# Fitting a minibinder to an AMMECR1 domain

A binder for this site has two chemical jobs to do at once. It must offer backbone hydrogen bonds to exposed strand edges, and it must fit side chains against an uneven surface where aromatic and aliphatic groups lie among polar ones. The target is an AMMECR1 domain-containing protein from Bacteria candidate phyla, and the binder has 63 residues. All structures and effects described here come from computation, and none has been measured in an experiment.

Target sequence: MSKNIISKKDQQLLLRLAREAIGGGLKGEEFSIGKEHLSSLLKEKRACFVTLTEGGRLRGCIGHVLPVQELYLDVIENARAAAFEDPRFEPLKPSELPFLEIEISVLSVPEQFSYNTTEELIEYCAAHKPGVILKKNGRQATFLPQVWEQIMQPEEFLTELCMKAGLAPDEWKNNLKIQIYYAEHFTQV

Starting binder: MKRLKDKEREFGIRGRYALAIEPDPKIKNPDDQLYYLFDFSGNEIAELTRKEIKELAEKGLLR

Predicted starting complex, target first:
Amino acid sequence: MSKNIISKKDQQLLLRLAREAIGGGLKGEEFSIGKEHLSSLLKEKRACFVTLTEGGRLRGCIGHVLPVQELYLDVIENARAAAFEDPRFEPLKPSELPFLEIEISVLSVPEQFSYNTTEELIEYCAAHKPGVILKKNGRQATFLPQVWEQIMQPEEFLTELCMKAGLAPDEWKNNLKIQIYYAEHFTQV
Amino acid sequence: MKRLKDKEREFGIRGRYALAIEPDPKIKNPDDQLYYLFDFSGNEIAELTRKEIKELAEKGLLR
Repeated sequence: MSKNIISKKDQQLLLRLAREAIGGGLKGEEFSIGKEHLSSLLKEKRACFVTLTEGGRLRGCIGHVLPVQELYLDVIENARAAAFEDPRFEPLKPSELPFLEIEISVLSVPEQFSYNTTEELIEYCAAHKPGVILKKNGRQATFLPQVWEQIMQPEEFLTELCMKAGLAPDEWKNNLKIQIYYAEHFTQV
Repeated sequence: MKRLKDKEREFGIRGRYALAIEPDPKIKNPDDQLYYLFDFSGNEIAELTRKEIKELAEKGLLR
């Protein structure tokens, strides 16, 4: 069970920070906010992606997979990067800001998943559909939670993840180090 | 061994793609900075330089 559900209040604050960070960037201004107005969750190290769309089409999407800084700082950084530093697009122009839609995807901190049998792993994955990181002998790979939409069967999911890491297809049956995480996404209403 | 042309073949469809960054302070030229490309389903499908991403995007890919 994930204990890191982001409240509606925190979601709206993060979306405002993203939009304000972009607005400040259009004016060539530095952007900051005082920590005293932030819940403890927003000050935890978390990875996120900020997705910008315009007229239903991608305008930028930048993020981190692993937590490198406090969530609110990562939102600010990724929002500005998506708007101005995404190599697929020209920097955002002020005229685009009113038409910009912002979506934020927040990743939970990966946690070790301990299991005694392969059936326990399969059952957990089927029930919770987590992001999964596996590691063995210096090799590692991850699938984000949304991969379950394309690979719905846990055995197939774990097999493909092993192959992505360069491991034998059935290596997950041999007590790999497994971490799980979740993604939560929200957008302006 | 992956080449730029092979990467273009892998991305022949248009979709929403995300870029994850891991800045390397040893890389001085911004065009050489590495990005990890994720497809709309969240699969990491390529490691590309900023220059390679610009070139693919000019061809209408990675969107």

The binder's first strand pairs with the target at Cys61 and Gly63. Its second helix lies over target Pro87 and Arg88, and a loop reaches target Val147 and Gln150. Each mutant is made from the running best and compared with it, and every replacement is in the binder.

## 1. Arg16→Ile, Ser41→Asn and Leu62→Ile

These three loop residues all make hydrogen bonds to the target: Arg16 to the Gly56 backbone, Ser41 to Val147 and Gln150, and Leu62, through its backbone, to Arg88. The combination is predicted to strengthen binding and becomes the running best.

Ile16 now leans on target Arg88 and bonds to it through the backbone. Asn41 rests against target Gln150, while Ile62 makes no lasting contact. Binder Tyr17 also gains target Thr51 and Leu58. The first strand may be better seated, but no single replacement can be credited.

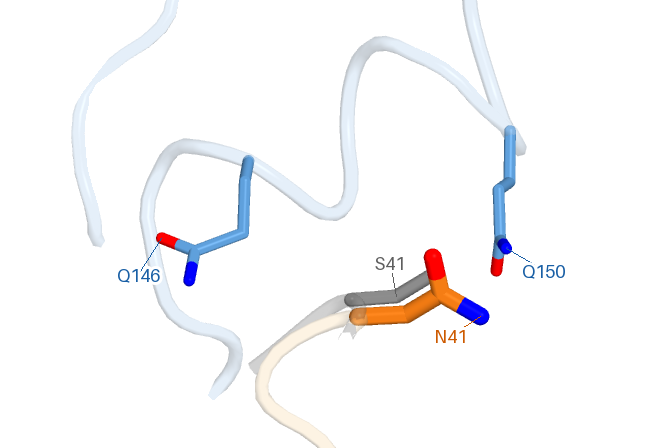
Ser41→Asn beside target Gln146 and Gln150, with the old side chain in gray, the new one in orange and target residues in blue. Each close-up shows one of several predicted models, with close polar atoms joined by dashes; a bond that most other predictions lack is treated as absent in the text.

## 2. Tyr17→Trp

Tyr17, in the first strand, lies against target Thr51 and Leu58, and its backbone bonds to Arg88. Tryptophan is predicted to boost binding and is carried forward.

Trp17 keeps the backbone bond, reaches target Phe49, Cys61 and Gln146, and hydrogen-bonds to Thr51. The indole probably suits this mixed surface because it combines a broad nonpolar face with an NH donor.

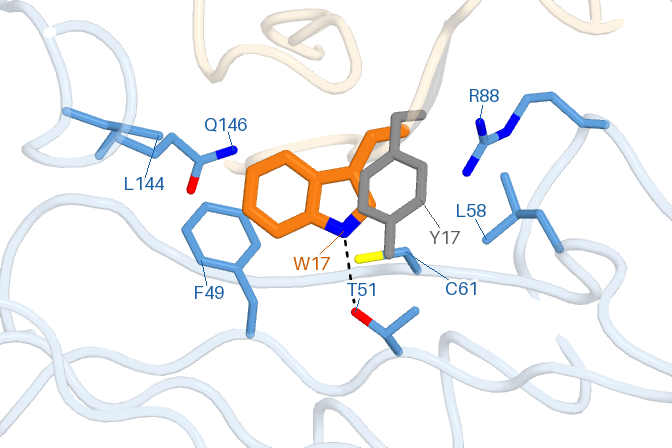
Tyr17→Trp among target Phe49, Thr51, Leu58, Cys61 and Gln146.

## 3. Trp17→Val

Valine takes the place of the indole that spans target Phe49, Thr51, Cys61 and Gln146. This is predicted to weaken binding, so Trp17 stays.

Only the backbone bond to target Arg88 survives. Valine generally suits strands, but it appears too short to reach this surface.

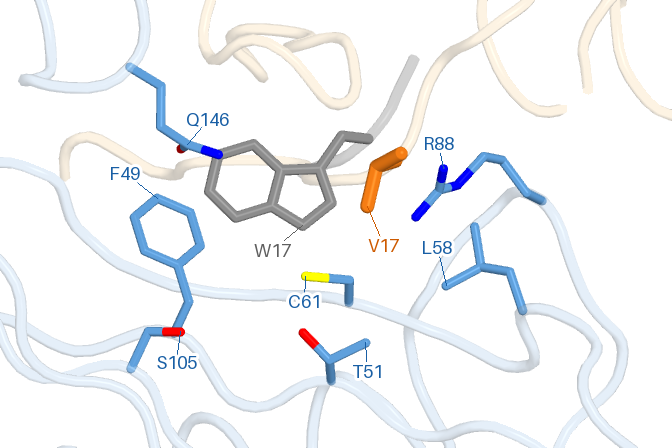
Trp17→Val with target Phe49, Thr51, Cys61 and Arg88.

## 4. Leu19→Val

Leu19 pairs its backbone with target Cys61 and Gly63 and sets its side chain among Ile62, Pro87 and Arg88. The replacement is predicted to be severely damaging and is dropped.

The modelled binder no longer settles reliably on the target. A shorter side chain that branches next to the backbone may fail to fill the space that leucine occupies.

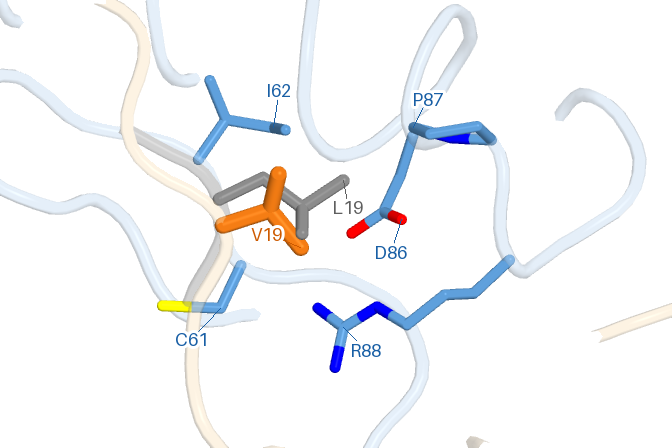
Leu19→Val near target Cys61, Ile62, Pro87 and Arg88.

## 5. Leu19→Asn, Asn41→Ala and Ala57→Gln

Leu19 sits by target Ile62 and Pro87, Asn41 touches target Gln150, and Ala57, in the second helix, grazes target Pro87 and Arg88. Together the replacements are predicted to diminish binding sharply, and none is kept.

No dependable arrangement of the complex emerges. Putting a polar amide in leucine's largely nonpolar surroundings is a plausible cause, though the other replacements may contribute.

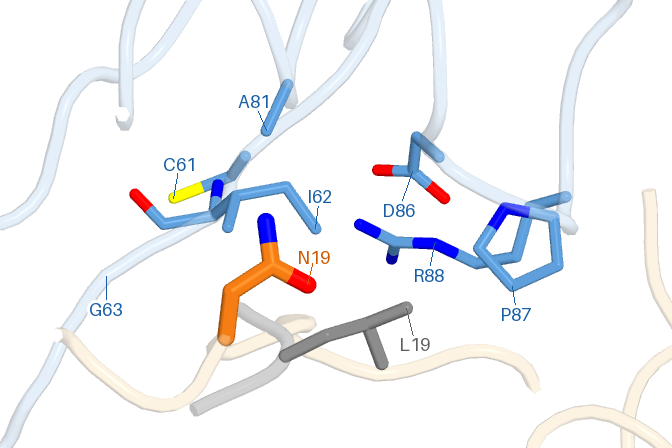
Leu19→Asn near target Ile62, Pro87 and Arg88, with the mutant laid onto the earlier design's pose.

## 6. Ile13→Thr, Ile16→Arg and Trp17→Tyr

Ile13, in the first helix, has no regular partner on the target. Ile16 bonds through its backbone to target Arg88, and Trp17 covers the patch around target Cys61. Binding is predicted to weaken greatly, and the running best stands.

Thr13 stays off the target, Arg16 trades Arg88 for Leu58, and Tyr17 holds only its backbone bond. Binder Pro23 also leaves target His64 and Val68. Restoring the starting residues at 16 and 17 probably loosens the strand, although Thr13 cannot be ruled out.

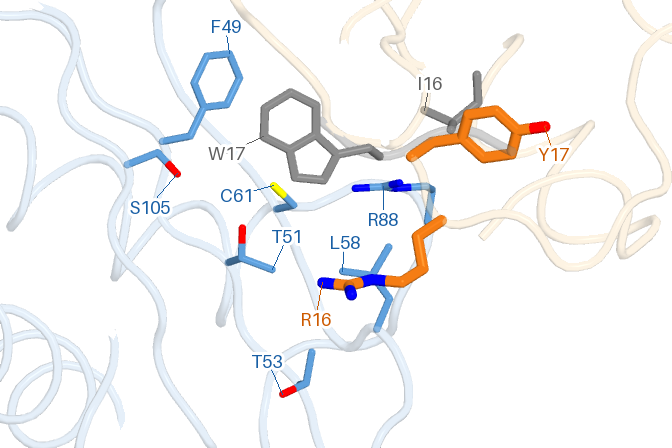
Trp17→Tyr and Ile16→Arg with target Phe49, Thr51, Leu58, Cys61 and Arg88.

## 7. Asn41→Leu

Asn41 rests against target Gln150 from a binder loop. Leucine, similar in size but nonpolar, is predicted to be highly damaging and is not adopted.

Leu41 still touches target Gln150, so the contacts do not explain the loss. The loop may need a polar residue here, or backbone angles that asparagine adopts more easily.

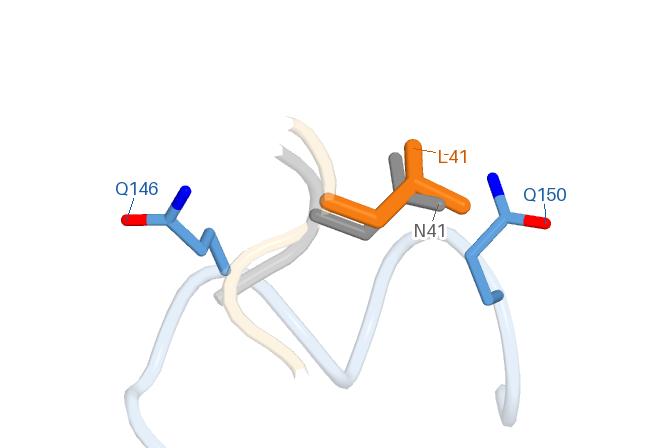
Asn41→Leu beside target Gln146 and Gln150.

## 8. Phe40→Leu

In the same loop, Phe40 covers target Leu58 and makes a backbone hydrogen bond to Gln146. The mutant is predicted to diminish binding, and Phe40 remains.

Leu40 merely brushes target Gln146, and binder Trp17 loses its bond to target Thr51. The phenyl ring may both supply contact and help position the indole.

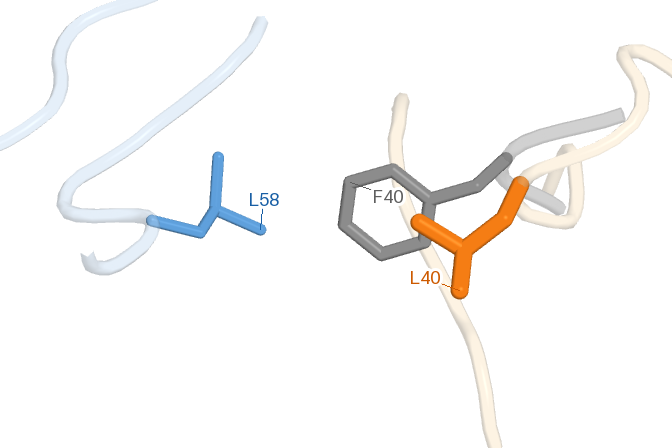
Phe40→Leu next to target Leu58.

## 9. Leu19→Phe

An aromatic ring replaces the leucine lodged among target Ile62, Pro87 and Arg88. It is predicted to weaken binding drastically and is discarded.

The binder cannot be placed with any certainty. Since the smaller valine also fares badly, this site probably selects for shape, and being nonpolar is not enough.

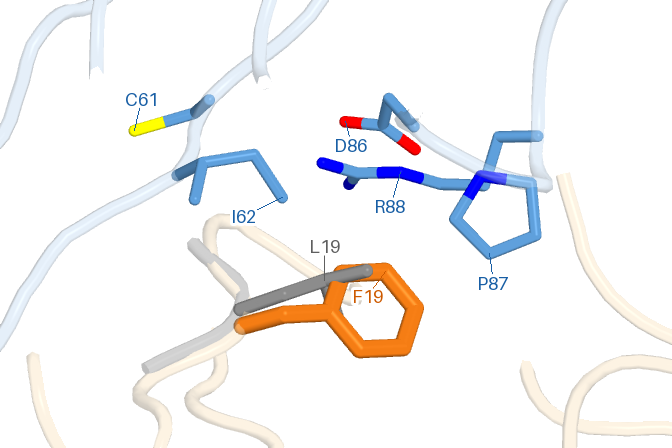
Leu19→Phe near target Cys61, Ile62, Pro87 and Arg88.

## 10. Leu19→Phe, Ala20→Leu and Arg50→Ile

Leu19 pairs with the target strand, and Ala20 touches target Phe49. From the second helix, Arg50 bonds to the backbone of target Glu85 and lies against Pro87. This set is predicted to be severely damaging and is left behind.

Again the complex has no well-defined arrangement. Phe19 does this alone, so the mutant says little about the other two replacements.

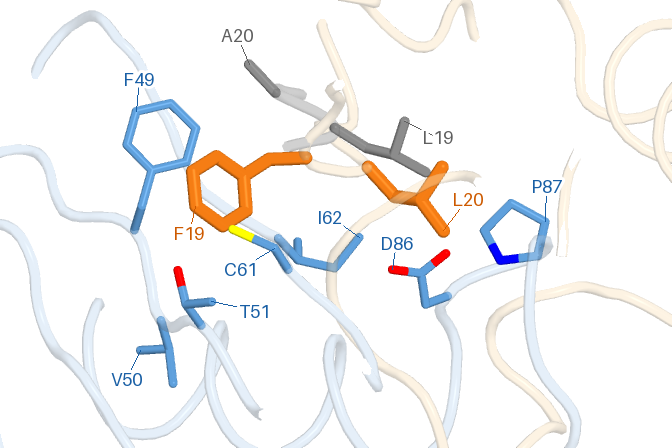
Leu19→Phe and Ala20→Leu near target Phe49, Cys61, Ile62 and Pro87, with the mutant laid onto the earlier design's pose.

## 11. Ile16→Pro

Just ahead of the first strand, Ile16 makes its backbone bond to target Arg88. Proline is predicted to diminish binding greatly, so isoleucine is retained.

Pro16 touches target Leu58 instead, binder Trp17 loses target Thr51 and Cys61, and binder Pro23 loses target His64. Proline has no backbone NH and restricts the chain, which may pull the strand out of position.

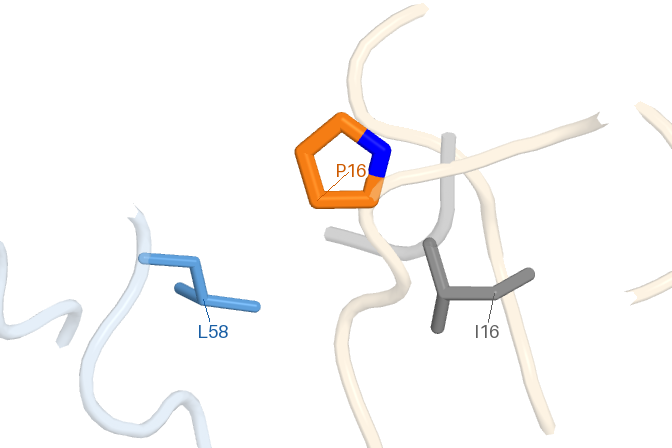
Ile16→Pro by target Leu58, with the old binder laid onto the new pose.

## 12. Ala57→Val

Ala57 only just reaches target Pro87 and Arg88. Valine is predicted to be tolerated, with essentially no change, and the running best keeps alanine.

Val57 meets target Arg88 more fully. An added contact at the rim of the interface seems to be worth little.

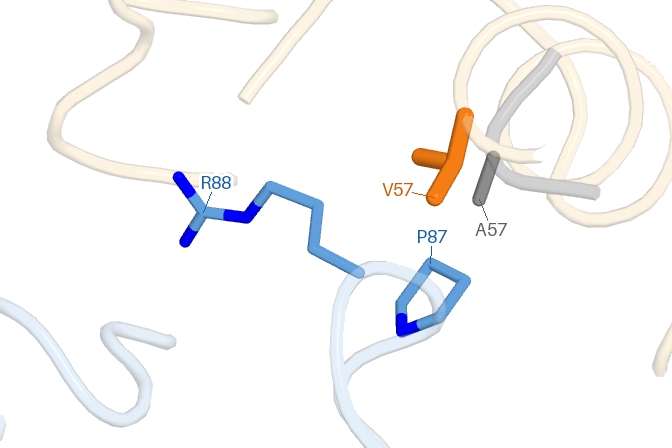
Ala57→Val beside target Pro87 and Arg88.

## 13. Ala18→Met

The methyl group of Ala18, in the first strand, touches target Phe49 and Cys61. Methionine is predicted to weaken binding and is not carried forward.

Met18 has the same partners, but binder Trp17 gives up target Cys61 and its hydrogen bond to Thr51, resting against Thr51 and Leu58 instead. The longer side chain probably crowds the indole aside.

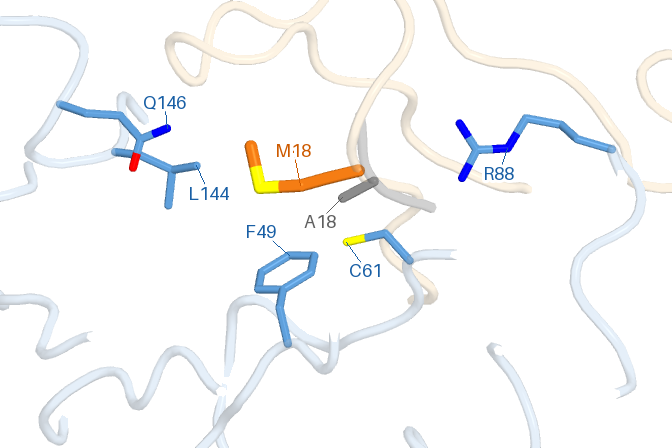
Ala18→Met with target Phe49, Cys61, Leu144 and Gln146.

## 14. Trp17→Phe

Trp17 hydrogen-bonds to target Thr51 while touching Phe49, Cys61 and Gln146. A phenyl ring in its place is predicted to be damaging, and tryptophan stays.

Phe17 contacts target Thr51, Leu58 and Cys61 and keeps the backbone bond to Arg88, but its ring has no donor. Taken with tyrosine and valine, this suggests that the indole's size and the placement of its NH both matter.

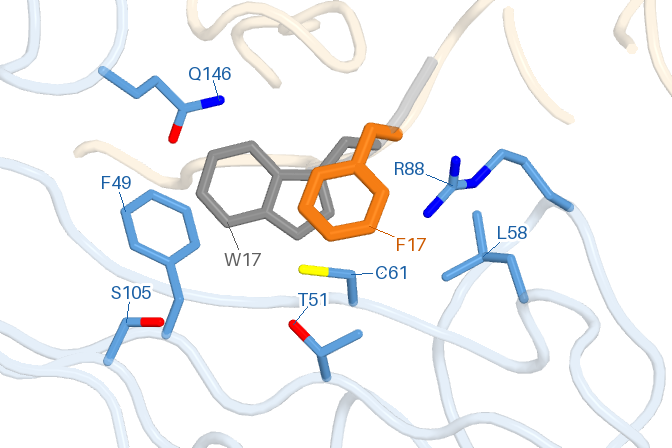
Trp17→Phe among target Phe49, Thr51, Leu58, Cys61 and Gln146.

## 15. Ala20→Leu

Ala20 faces target Phe49 from the first strand. On its own, leucine is predicted to diminish binding and is set aside.

Leu20 adds target Gly63 and Val65, and the strand pairing extends to Val65. However, binder Ala18 loses target Phe49, and binder Phe38 loses target Val65. The extra bulk seems to win contacts at the expense of its neighbours.

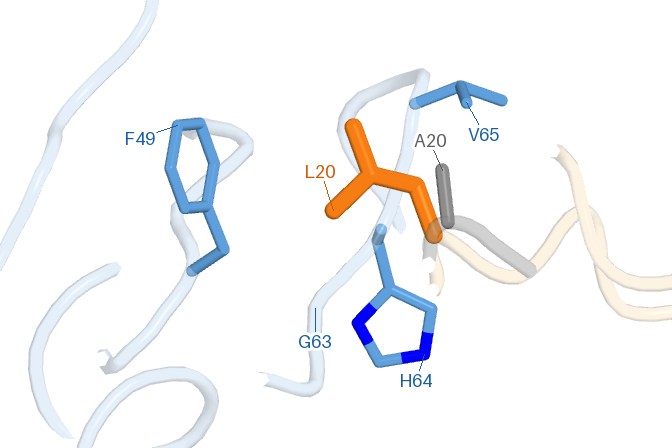
Ala20→Leu with target Phe49, Gly63, His64 and Val65.

## 16. Asn43→Ala

Asn43, in a loop, makes only glancing contact with target Phe143 and Val147. Alanine is predicted to be advantageous, and this mutant becomes the running best.

Ala43 settles against target Phe143. Binder Asn41 and Gly42 gain backbone-to-backbone bonds with target Val147 and Leu144, respectively, and binder Phe38 reaches target Thr142. Removing an amide from beside nonpolar groups probably lets the whole loop draw closer.

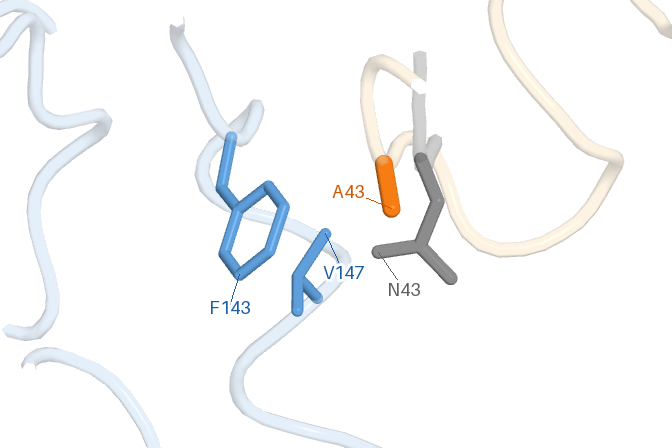
Asn43→Ala beside target Phe143 and Val147.

## 17. Ala18→Met, Glu22→Asp and Asn29→Asp

Ala18 touches target Phe49 and Cys61, whereas the loop residues Glu22 and Asn29 make no sustained contact. The mutant is predicted to weaken binding substantially and is not kept.

Both aspartates stay clear of the target. Met18 adds target Leu144, while binder Trp17 loses Leu144, Cys61 and the Thr51 hydrogen bond, shifting toward Thr53 and Leu58. Crowding may contribute again, but the contacts do not account for so large a loss.

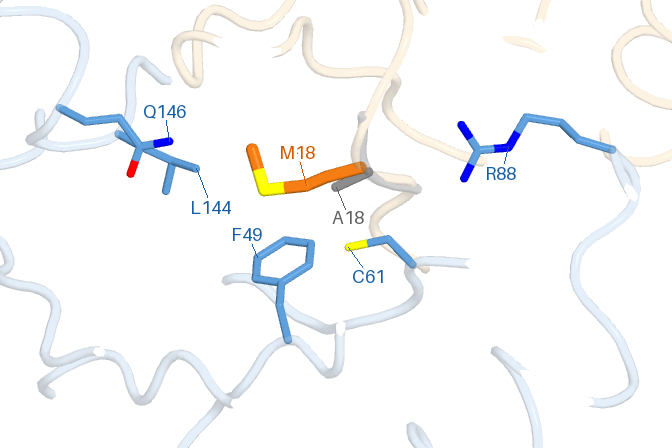
Ala18→Met, one of this mutant's replacements, with target Phe49, Cys61 and Leu144.

## 18. Gly12→Lys, Ala18→Met and Glu22→Asp

Gly12, in the first helix, and Glu22 have no persistent target partners, and Ala18 lies against target Phe49 and Cys61. The combination is predicted to be tolerated without a gain, leaving the running best unchanged.

Lys12 and Asp22 do not engage the target. Met18 again reaches target Leu144 as binder Trp17 shifts, and binder Arg14 comes near the like-charged target Lys164. The contacts leave it unclear why this mutant fares better than the previous one, but any cost of Met18 appears to depend on context.

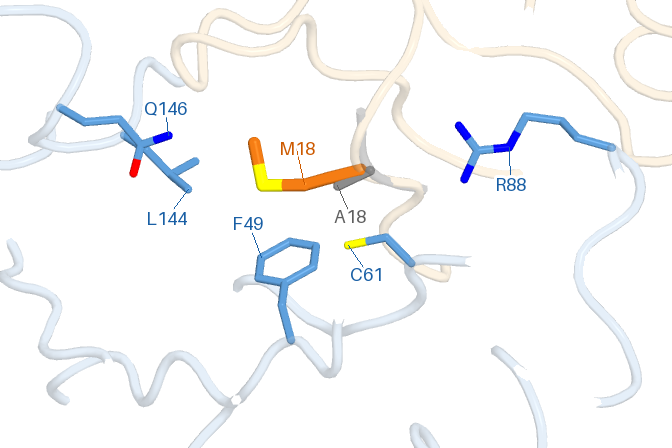
Ala18→Met near target Phe49, Cys61, Arg88, Leu144 and Gln146.

## The resulting design

The best design overall is mutant 16, which carries Arg16→Ile, Tyr17→Trp, Ser41→Asn, Asn43→Ala and Leu62→Ile. It is predicted to bind far more strongly than the starting binder, and its interface is modelled with confidence.

Final binder: MKRLKDKEREFGIRGIWALAIEPDPKIKNPDDQLYYLFDFNGAEIAELTRKEIKELAEKGLIR

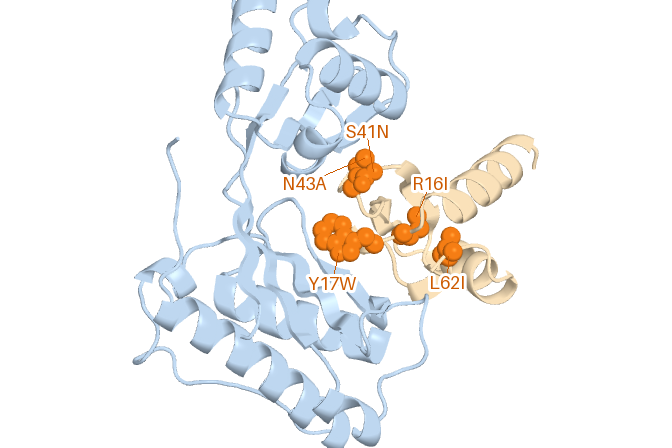
The whole final complex, with the target in pale blue, the binder in pale orange and side chains that differ from the start as orange spheres.

## What this target wants from a binder

The predictions favor a strand paired with target Cys61 and Gly63, with leucine at binder position 19 fitted among target Ile62, Pro87 and Arg88. At position 17 they favor tryptophan, which offers both a broad ring and a hydrogen bond to target Thr51. Isoleucine at 16 supports a backbone bond to target Arg88, and alanines at 18 and 20 leave room for their neighbours.

In the binder loop spanning positions 40 to 43, the preferred residues are phenylalanine at 40 over target Leu58, polar asparagine at 41 beside target Gln150, and alanine at 43 against target Phe143. The second helix covers target Pro87, and enlarging binder position 57 brings no predicted gain.

The predictions argue against changing the shape of Leu19, shrinking the rings at 17 or 40, and placing proline at 16 or leucine at 41. Bulk at 18 or 20 is also best avoided, since a new contact there can displace an existing one.